Designing an antibody Fv against UPF0235 protein FD168_329

The target is the UPF0235 protein FD168_329, or possibly one domain of it, with this sequence: MAFLSSLPDGRSLLAVYVQPRASRNGLICIYDQAVKVALTSPPVDDAANKALVVFFSSFFKIPRQQVILHRGQQSRRKQVIISGLSEEVIRAKILEEIADRDAGHNT

The binder is an antibody Fv, a pair of heavy-chain and light-chain variable domains, which starts as: VH: QVQLVESGGGVVQPGGSLRLSCAASGFTFRNYASHWVRQVPGKGLEWVAIIFSRGRLKYYADSVQGRFTISRDNSKKTLFLRMNSLRAEDTAVYYCAKDNGYTAAADYWGQGTLVTVSS VL: DIQMTQSPSTLSASVGDRVTITCRASQGISNHLAWYQQKPGKAPKLLIYKASTLESGVPSRFSGSGSGTEFTLTITSLQPEDFATYYCQQYNTRYTFGQGTKVEIK

Computed backbone of the complex, before any changes:
């Protein structure tokens, strides 16, 4: 499975590709086996990392402590651990959001 | 008050078809995933299917994959289960249930509707 | 699929007893486990989700613990209304119930 997998303990590992300096935050698409996320933050590593944690905390409606930047602190390709939601819920919310964005942009 | 009411159960021959309905009220139906869960009388619970809030993503238990179809009409606040190629082992009480959102546990259940598959 | 094994299958107890039911997952499920109570002729009732969080309106004598593969439901002082069948359910990857534990009057 491209963008989402399970760790041995059952926590979810999310592959993310960050596009900084966007006009607004949002999930864009599945890109090269990752979820492409647009962020308004500048491309400075710390700012983008903090913005990504805030973005997923808000998107999933979970505390920031349940969003852990696991790898890729210095890269546009990041690995994020999500706690407190099942893999099925995470997949569904991501895929439905991308589908809604595509429907809204096809006019 | 959250309420879920199943209907459409009955007696059907093996190989037959049946369509169950579940009417939802007392919550914003379109915001939640919905489940079907079944129980053979006197036996345990078996998860059957889930449909996510917008109706695009669906999963089925292996025992019903390819024979059952879950669907929803958000404007009418109704959940459906179309059952084809029914078998004796599909005999059960069928419950619809509301997912509680991010935790994915079923927090409200209907009273159930009985499906009997016999010749 | 993730298999859920409950023990015991049947448990005899008296009012006031401490009751413990266990549930084992065939692979790690984090804390994505729920406990349900079911009385004859009734739909299941959610007691606990996220392994240890009590659903609103559930008495505090119920508690849940565990993560990963091993989970317990505890009733600290069994009441007459607690004689029922209890199910665990994983919701990490797909959805699977345990076979149930019937708690009966001794």
């Amino acid at each position: 499975m491209a963008f989402l997998s399970s760790l041995p303990d059952g926590r979810s590992l999310l592959a993310v590709y960050v596009q900084p300096r966007a006009s607004r935050n949002g999930l864009i698409c599945i890109y090269d086996q990752a979820v492409k996320v647009a962020l308004t933050s500048p491309p400075v590593d710390d700012a983008a990392n903090k913005a990504l944690v805030v973005f997923f905390s808000s998107f999933f409606k979970i505390p920031r402590q349940q969003v852990i930047l696991h790898r890729g602190q210095q890269s546009r390709r990041k690995q994020v651990i999500i706690s407190g939601l099942s893999e099925e819920v995470i997949r569904a919310k991501i895929l439905e959001e991308i589908a809604d964005r595509d429907a809204g942009h096809n006019t | 008050q959250v309420q879920l009411v199943e209907s459409g159960g009955g007696v059907v021959q093996p190989g037959g078809s049946l369509r169950l309905s579940c009417a939802a009220s007392g919550f914003t139906f379109r915001n939640y995933a919905s489940h079907w869960v079944r129980q053979v009388p006197g036996k345990g619970l078996e998860w059957v299917a889930i449909i996510f809030s917008r109706g695009r993503l669906k999963y089925y238990a292996d025992s019903v994959q390819g024979r059952f179809t879950i669907s929803r009409d958000n404007s009418k606040k109704t959940l459906f289960l179309r059952m084809n190629s029914l078998r004796a082992e599909d005999t059960a009480v069928y419950y619809c249930a509301k997912d509680n959102g991010y935790t994915a546990a079923a927090d409200y259940w209907g009273q159930g509707t009985l499906v009997t598959v016999s010749s | 699929d993730i298999q859920m094994t409950q023990s015991p299958s049947t448990l005899s107890a008296s009012v006031g007893d401490r009751v413990t039911i266990t549930c084992r997952a065939s692979q790690g499920i984090s804390n994505h486990l729920a406990w349900y109570q079911q009385k004859p002729g009734k739909a299941p009732k959610l007691l606990i989700y996220k392994a240890s969080t009590l659903e609103s309106g559930v008495p505090s004598r119920f508690s849940g613990s565990g993560s990963g593969t091993e989970f317990t439901l505890t009733i600290t002082s069994l009441q007459p209304e607690d004689f029922a069948t209890y199910y665990c359910q994983q919701y990490n990857t797909r959805y699977t119930f345990g076979q149930g534990t019937k708690v009966e009057i001794k």

Numbering is sequential along each chain and follows no antibody scheme. All structures and outcomes here are computed predictions that no measurement has verified.

The site combines a target helix, which displays acidic Glu87, Glu88, Glu96 and Asp100 among nonpolar residues, with the loops around Asp9 and Ser86. At the start, heavy-chain CDR-H2 lies against the helix: Phe52 and Leu57 cover target Ala92, while Arg54 and Arg56 pair with target Asp100. Light-chain CDR-L1 and CDR-L3 meet the loops and the beginning of the helix, largely through hydrogen bonds involving backbone atoms. Each variant is built on, and compared with, the best design so far, called the reference.

The first variant combines heavy-chain R54I with light-chain R94V. Versus the reference, it is probably a far weaker binder. Arg54 rests on target Glu96 and forms a salt bridge with Asp100, which isoleucine cannot do, while Arg94 bonds to target Glu88 through its backbone. The variant has no reliable placement on the target. Removing two positive charges beside an acidic helix is a plausible cause, though their shares cannot be separated.

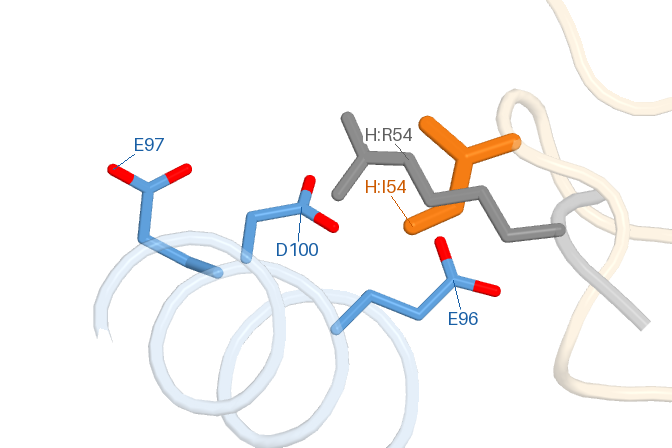
Heavy-chain R54I is shown with the old side chain in gray, the new one in orange, and target Glu96, Glu97 and Asp100 in blue. These views use one predicted model apiece and draw its polar contacts as dashes; the text goes by what most predictions agree on, which may be fewer bonds.

Light-chain S30A gives what is likely a far tighter binder than the reference. Like serine, alanine makes a backbone hydrogen bond with target Asp9 and lies against Gly10. Nearby, light-chain Asn92 gains a hydrogen bond to the backbone of target Glu87. A methyl group may settle against the loop more easily than a hydroxyl that must shed water, although the contacts change little for so large an effect. S30A is carried forward.

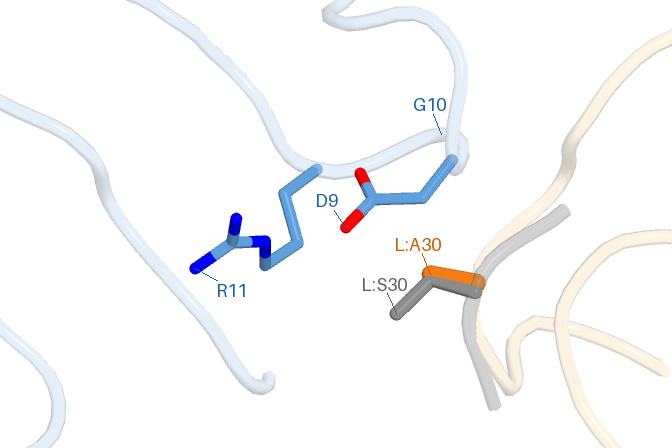
Light-chain S30A is shown beside target Asp9, Gly10 and Arg11.

The heavy-chain S53N mutation is predicted to compromise affinity for the target. Serine at this CDR-H2 position only grazes target Glu96, and the larger asparagine does the same. The contacts do not explain the loss, and the reference stands.

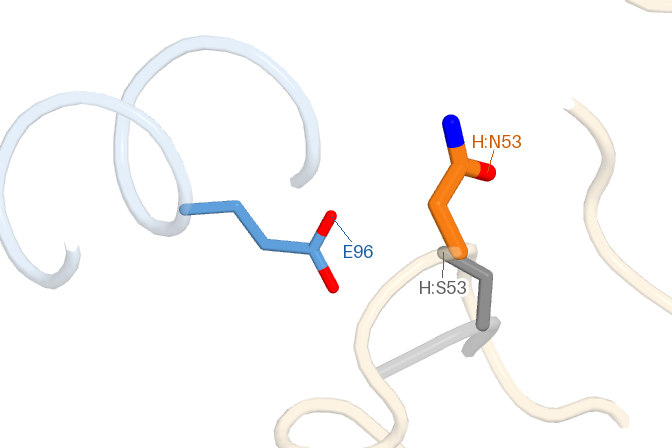
Heavy-chain S53N is shown beside target Glu96.

In the variant with heavy-chain Y59L and light-chain T93N, the modelled bond with the target is stronger than in the reference. Tyr59 by now only brushes target Glu88 and Arg91, whereas leucine sits against Glu88, perhaps fitting the nonpolar stem of that side chain. Asn93 preserves threonine's hydrogen bond to target Glu87. Neither mutation is tested alone, so the credit belongs to the pair, and both enter the reference.

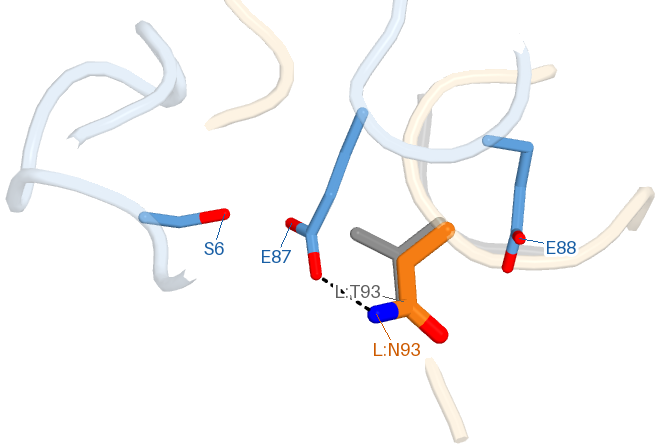
Light-chain T93N is shown with target Ser6, Glu87 and Glu88.

For engagement of the target, the predicted outcome of light-chain Y91L is a loss. The backbone bond from position 91 to target Ser86 survives, but light-chain Asn92 and Asn93 each lose a hydrogen bond with target Glu87, and Arg94 loses its bond to target Glu88. New packing on Glu88 by heavy-chain Phe52 and light-chain Asn93 apparently fails to compensate. Leucine may disturb how CDR-L3 sits, and tyrosine stays.

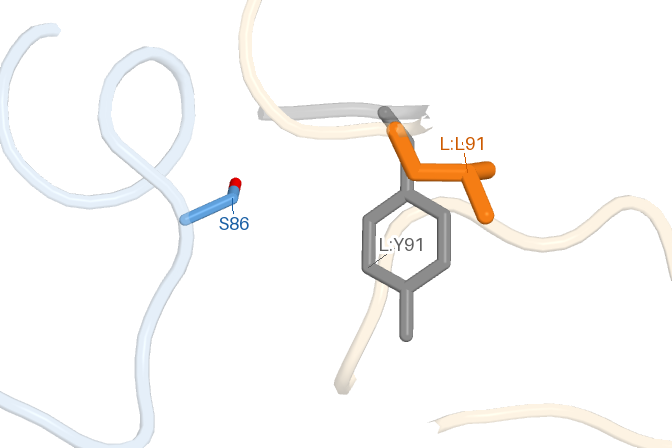
Light-chain Y91L is shown beside target Ser86.

Versus the reference, the variant with heavy-chain F52L and A104Y is probably much the weaker binder. Leu52 still covers target Ala92, and Tyr104 in CDR-H3 presses on target Val89, where alanine hardly reaches Ser86 or Val89. However, light-chain Asn93 loses its hydrogen bond to target Glu87. The lost ring, the added bulk or both may alter how the Fv is seated. Neither mutation is kept.

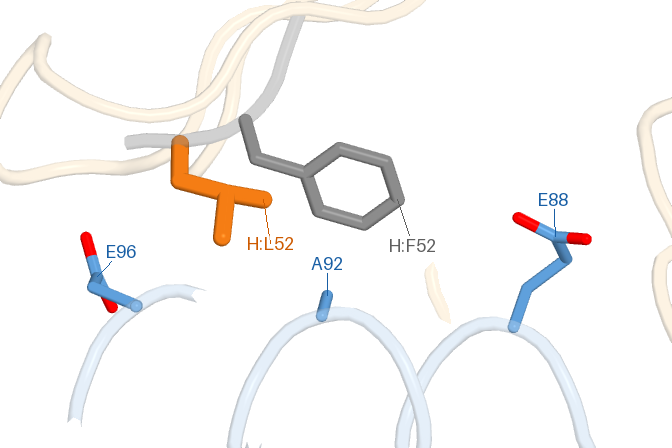
Heavy-chain F52L is shown with target Glu88, Ala92 and Glu96.

Light-chain Y91R yields a binder likely on par with the reference. Arginine gives up the backbone bond to target Ser86 and only skims that residue. Heavy-chain Thr103 gains packing on target Val89, while heavy-chain Arg54 loses its packing on target Asp100, and these changes may offset each other. An aromatic ring thus seems dispensable here, even though leucine fares poorly. With nothing gained, tyrosine remains.

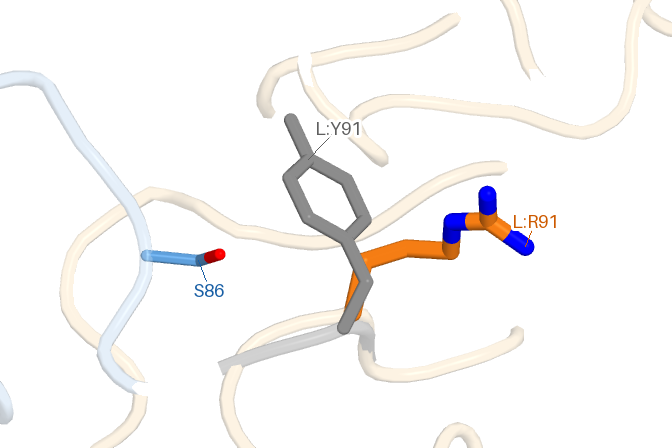
Light-chain Y91R is shown beside target Ser86.

The heavy-chain S53P mutation is expected to spare affinity for the target. Proline, like serine, makes only glancing contact with target Glu96, which suggests that the hydroxyl contributes little and that the loop tolerates a constrained backbone here. The reference is unchanged.

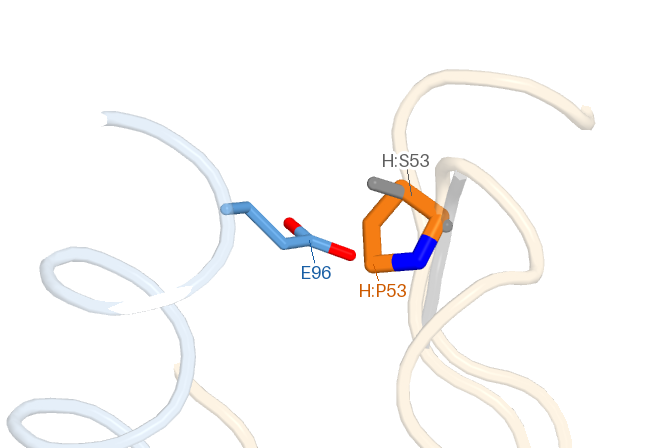
Heavy-chain S53P is shown beside target Glu96.

With light-chain R94H and Y95N, the computed bond with the target is far weaker than in the reference. His94 retains the backbone bond to target Glu88, but Asn95 finds no lasting contact where tyrosine lies against that glutamate. Light-chain Asn93 also loses its bond to target Glu87. Both the missing ring and the reduced positive charge could matter beside these acids, and the pair is dropped.

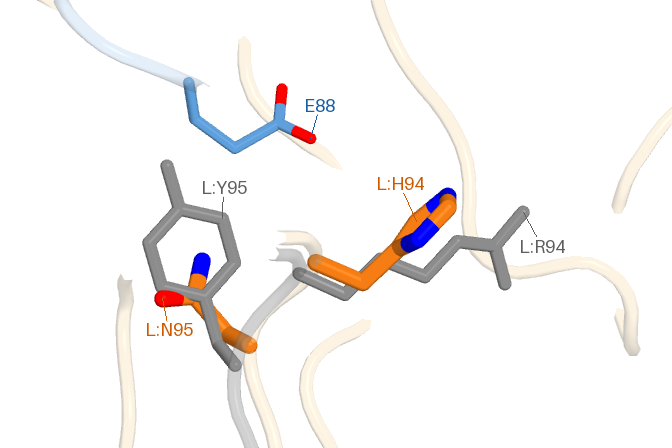
Light-chain R94H and Y95N are shown with target Glu88.

The outcome of heavy-chain S53D with light-chain N93D is a large predicted loss of engagement. In the reference, Ser53 lies at the edge of target Glu96 and Asn93 bonds to target Glu87. The variant cannot be placed with confidence, so its contacts are unknown. Each mutation puts a negative charge near a target glutamate, making repulsion a reasonable inference. Neither is retained.

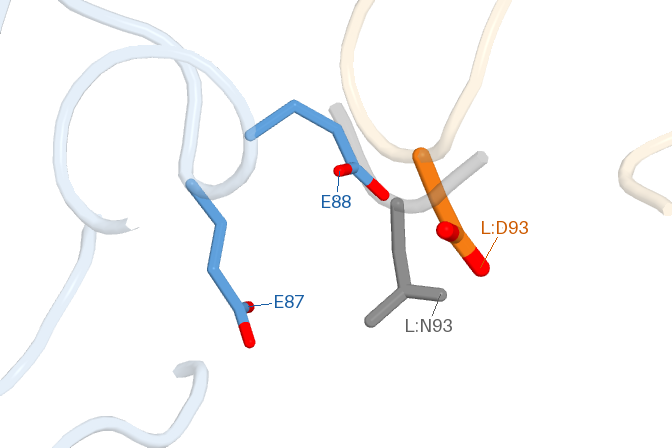
Light-chain N93D is shown with target Glu87 and Glu88.

Heavy-chain S53D is next paired with light-chain G28P, and this variant probably binds far more weakly than the reference. Asp53 forms a salt bridge with target Lys93 but sits close to the like charge of Glu96. Pro28 leans on target Asp9, in a loop that glycine only brushes. The Fv shifts: heavy-chain Phe52 reaches target Val89 and Arg54 pairs with target Glu97, while light-chain Asn92 loses its hydrogen bonds to target Glu87 and Glu88. New salt bridges seem a poor exchange for that network, and the variant is set aside.

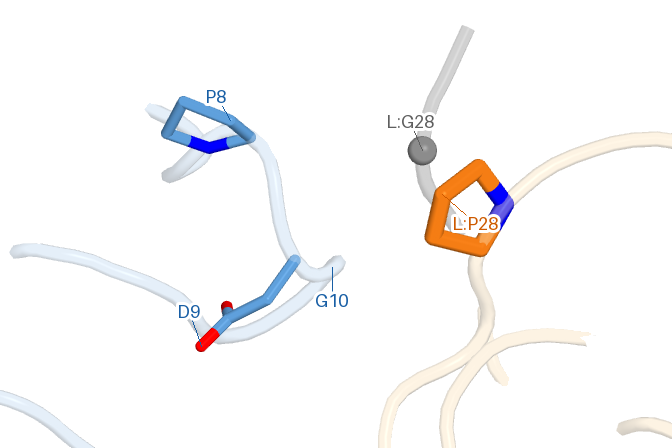
Light-chain G28P is shown with target Pro8, Asp9 and Gly10.

Heavy-chain F52P gives a binder that is likely looser than the reference. Phenylalanine covers target Ala92, whereas proline meets Glu96 instead, and heavy-chain Leu57 also leaves Ala92. Heavy-chain Arg54 gains a salt bridge with target Glu96, but uncovering a nonpolar spot on the helix presumably costs more. Phe52 stays.

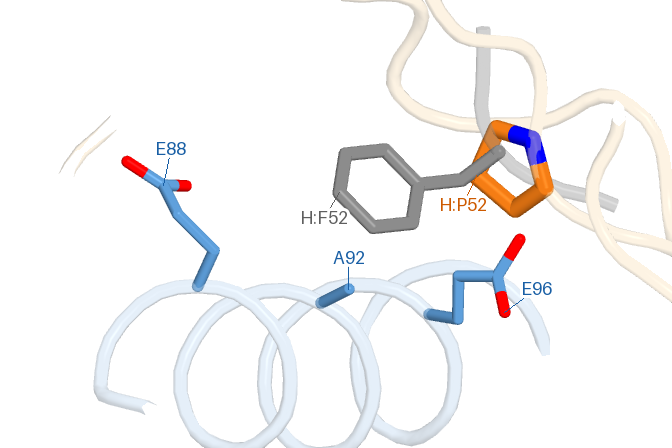
Heavy-chain F52P is shown with target Glu88, Ala92 and Glu96.

The light-chain I29Y mutation is predicted to compromise affinity severely. Isoleucine has only marginal contact with target Asp9 and Gly10, yet with tyrosine no dependable binding arrangement emerges. Direct contacts do not account for this. The residue here commonly points inward to support CDR-L1, so a bulky ring may deform the loop. Isoleucine is kept.

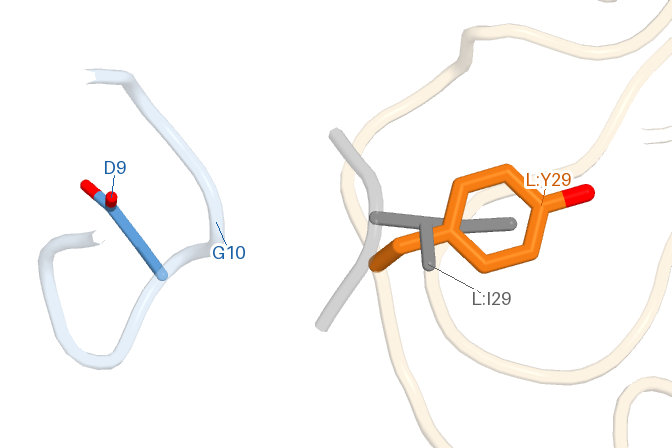
Light-chain I29Y is shown with target Asp9 and Gly10.

In the variant with light-chain A30L and H32G, the modelled bond with the target is much weaker than in the reference. Ala30 fits against target Asp9, Gly10 and Arg11, while His32 lies across target Gly84, Leu85 and Ser86 and bonds to the Leu85 backbone. The variant's position on the target is uncertain. Leucine may crowd one loop and glycine may leave a gap at the other, and neither is adopted.

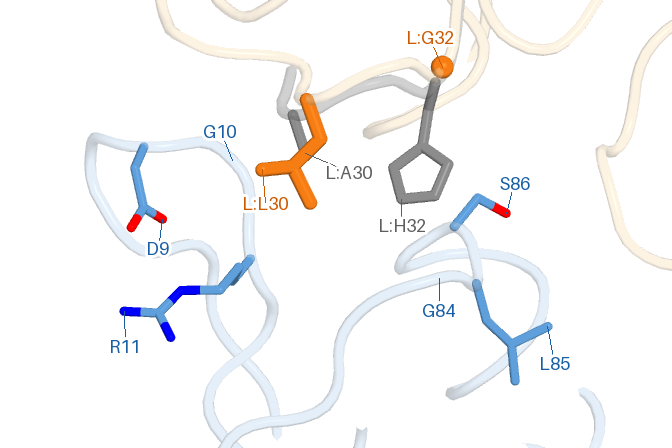
Light-chain A30L and H32G are shown with target Asp9 to Arg11 and Gly84 to Ser86.

For light-chain Y91M with N92V, the expected outcome is a steep loss of engagement. Tyr91 bonds through its backbone to target Ser86, and Asn92 links the backbones of target Gly10, Glu87 and Glu88. No trustworthy complex is obtained for the variant. Valine lacks asparagine's hydrogen-bonding amide, a plausible cause, although methionine may contribute too. The reference stands.

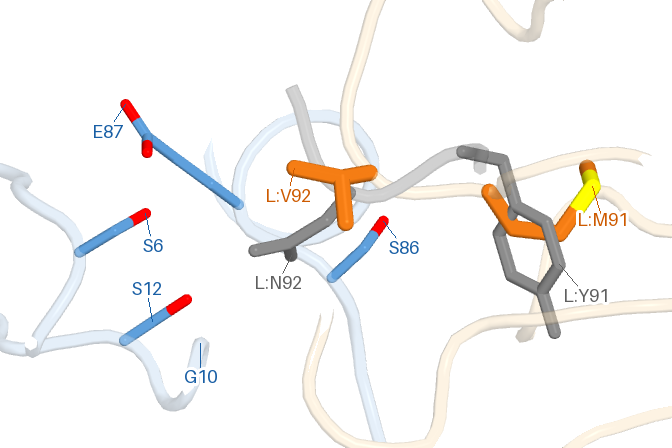
Light-chain Y91M and N92V are shown with target Ser6, Gly10, Ser12, Ser86 and Glu87.

Versus the reference, the variant with heavy-chain S53Y and R56V is probably the stronger binder. Tyr53 rests on target Ala92 and Glu96, where serine scarcely reaches the helix. Val56 gives up arginine's salt bridge with target Asp100 and its hydrogen bond to Ala99, but nestles against Leu95, Glu96 and Ala99 and bonds to Glu96 through its own backbone. Heavy-chain Phe52 adds contact with target Glu88 and Val89, and Arg54 adds a salt bridge with target Glu96. Broader packing seems to outweigh the lost polar contacts, and the two mutations are carried forward together.

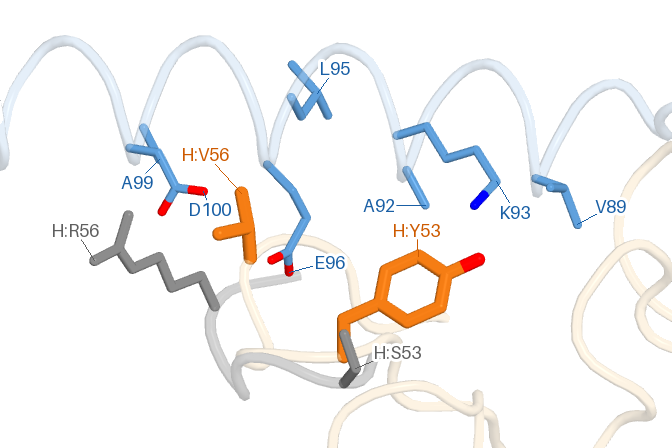
Heavy-chain S53Y and R56V are shown with target residues including Ala92, Leu95, Glu96, Ala99 and Asp100.

Heavy-chain Y102Q likely binds about as tightly as the reference. Tyrosine and glutamine both make only faint contact with target Leu85 and Val89, so this CDR-H3 side chain appears to contribute little. The mutation is not taken up.

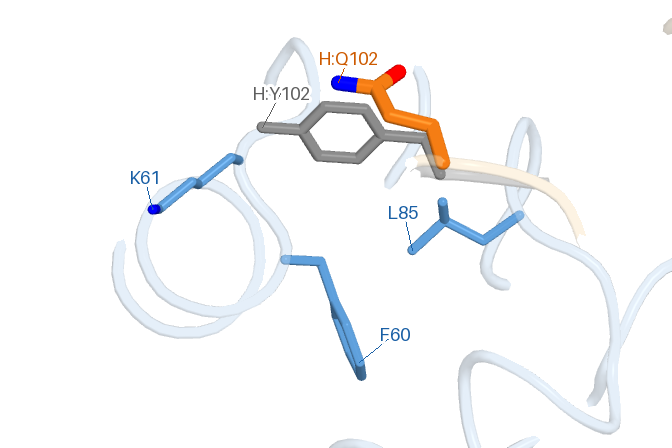
Heavy-chain Y102Q is shown with target Phe60, Lys61 and Leu85.

The best design overall carries heavy-chain S53Y, R56V and Y59L with light-chain S30A and T93N, and is predicted to bind far better than the starting Fv. Its sequence is: VH: QVQLVESGGGVVQPGGSLRLSCAASGFTFRNYASHWVRQVPGKGLEWVAIIFYRGVLKLYADSVQGRFTISRDNSKKTLFLRMNSLRAEDTAVYYCAKDNGYTAAADYWGQGTLVTVSS VL: DIQMTQSPSTLSASVGDRVTITCRASQGIANHLAWYQQKPGKAPKLLIYKASTLESGVPSRFSGSGSGTEFTLTITSLQPEDFATYYCQQYNNRYTFGQGTKVEIK

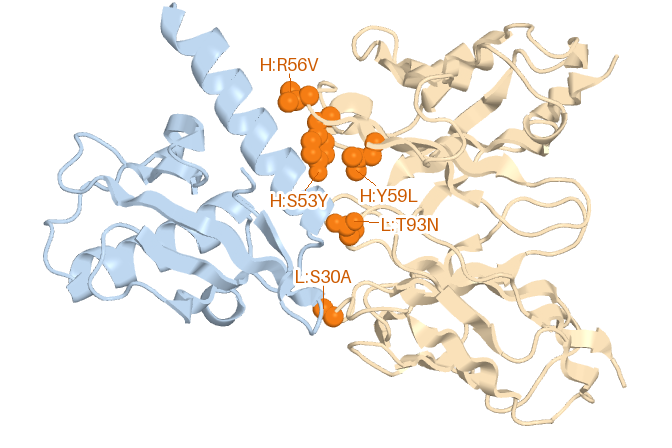
The whole final complex is shown with the target in pale blue, the binder in pale orange, and the side chains that differ from the start as orange spheres.

Along the target helix, the predictions favor broad packing by CDR-H2: aromatic rings at heavy-chain positions 52 and 53, and aliphatic side chains at 56, 57 and 59. Together these cover target Val89, Ala92, Leu95 and Ala99 and the neighboring glutamates. Heavy-chain Arg54 supplies a positive partner for target Glu96 and Asp100, while a second arginine at 56 appears unnecessary once Tyr53 and Val56 are in place.

At the loops and the start of the helix, the predictions favor a close fit and intact hydrogen bonds. That means a small alanine at light-chain position 30, the clearest gain from a single mutation, and light-chain His32 against target Leu85 and Ser86. It also means neutral amides at light-chain 92 and 93 for target Gly10 and Glu87, with light-chain Arg94 and Tyr95 beside target Glu88.

The single mutations to avoid are light-chain I29Y and Y91L and heavy-chain F52P and S53N. Paired mutations argue, less directly, against placing acids near the target's glutamates or stripping away the side chains that carry the interface. Above all, the predictions favor keeping the CDR-L3 hydrogen bonds and the cover over target Ala92, even when disturbing them would bring a new salt bridge.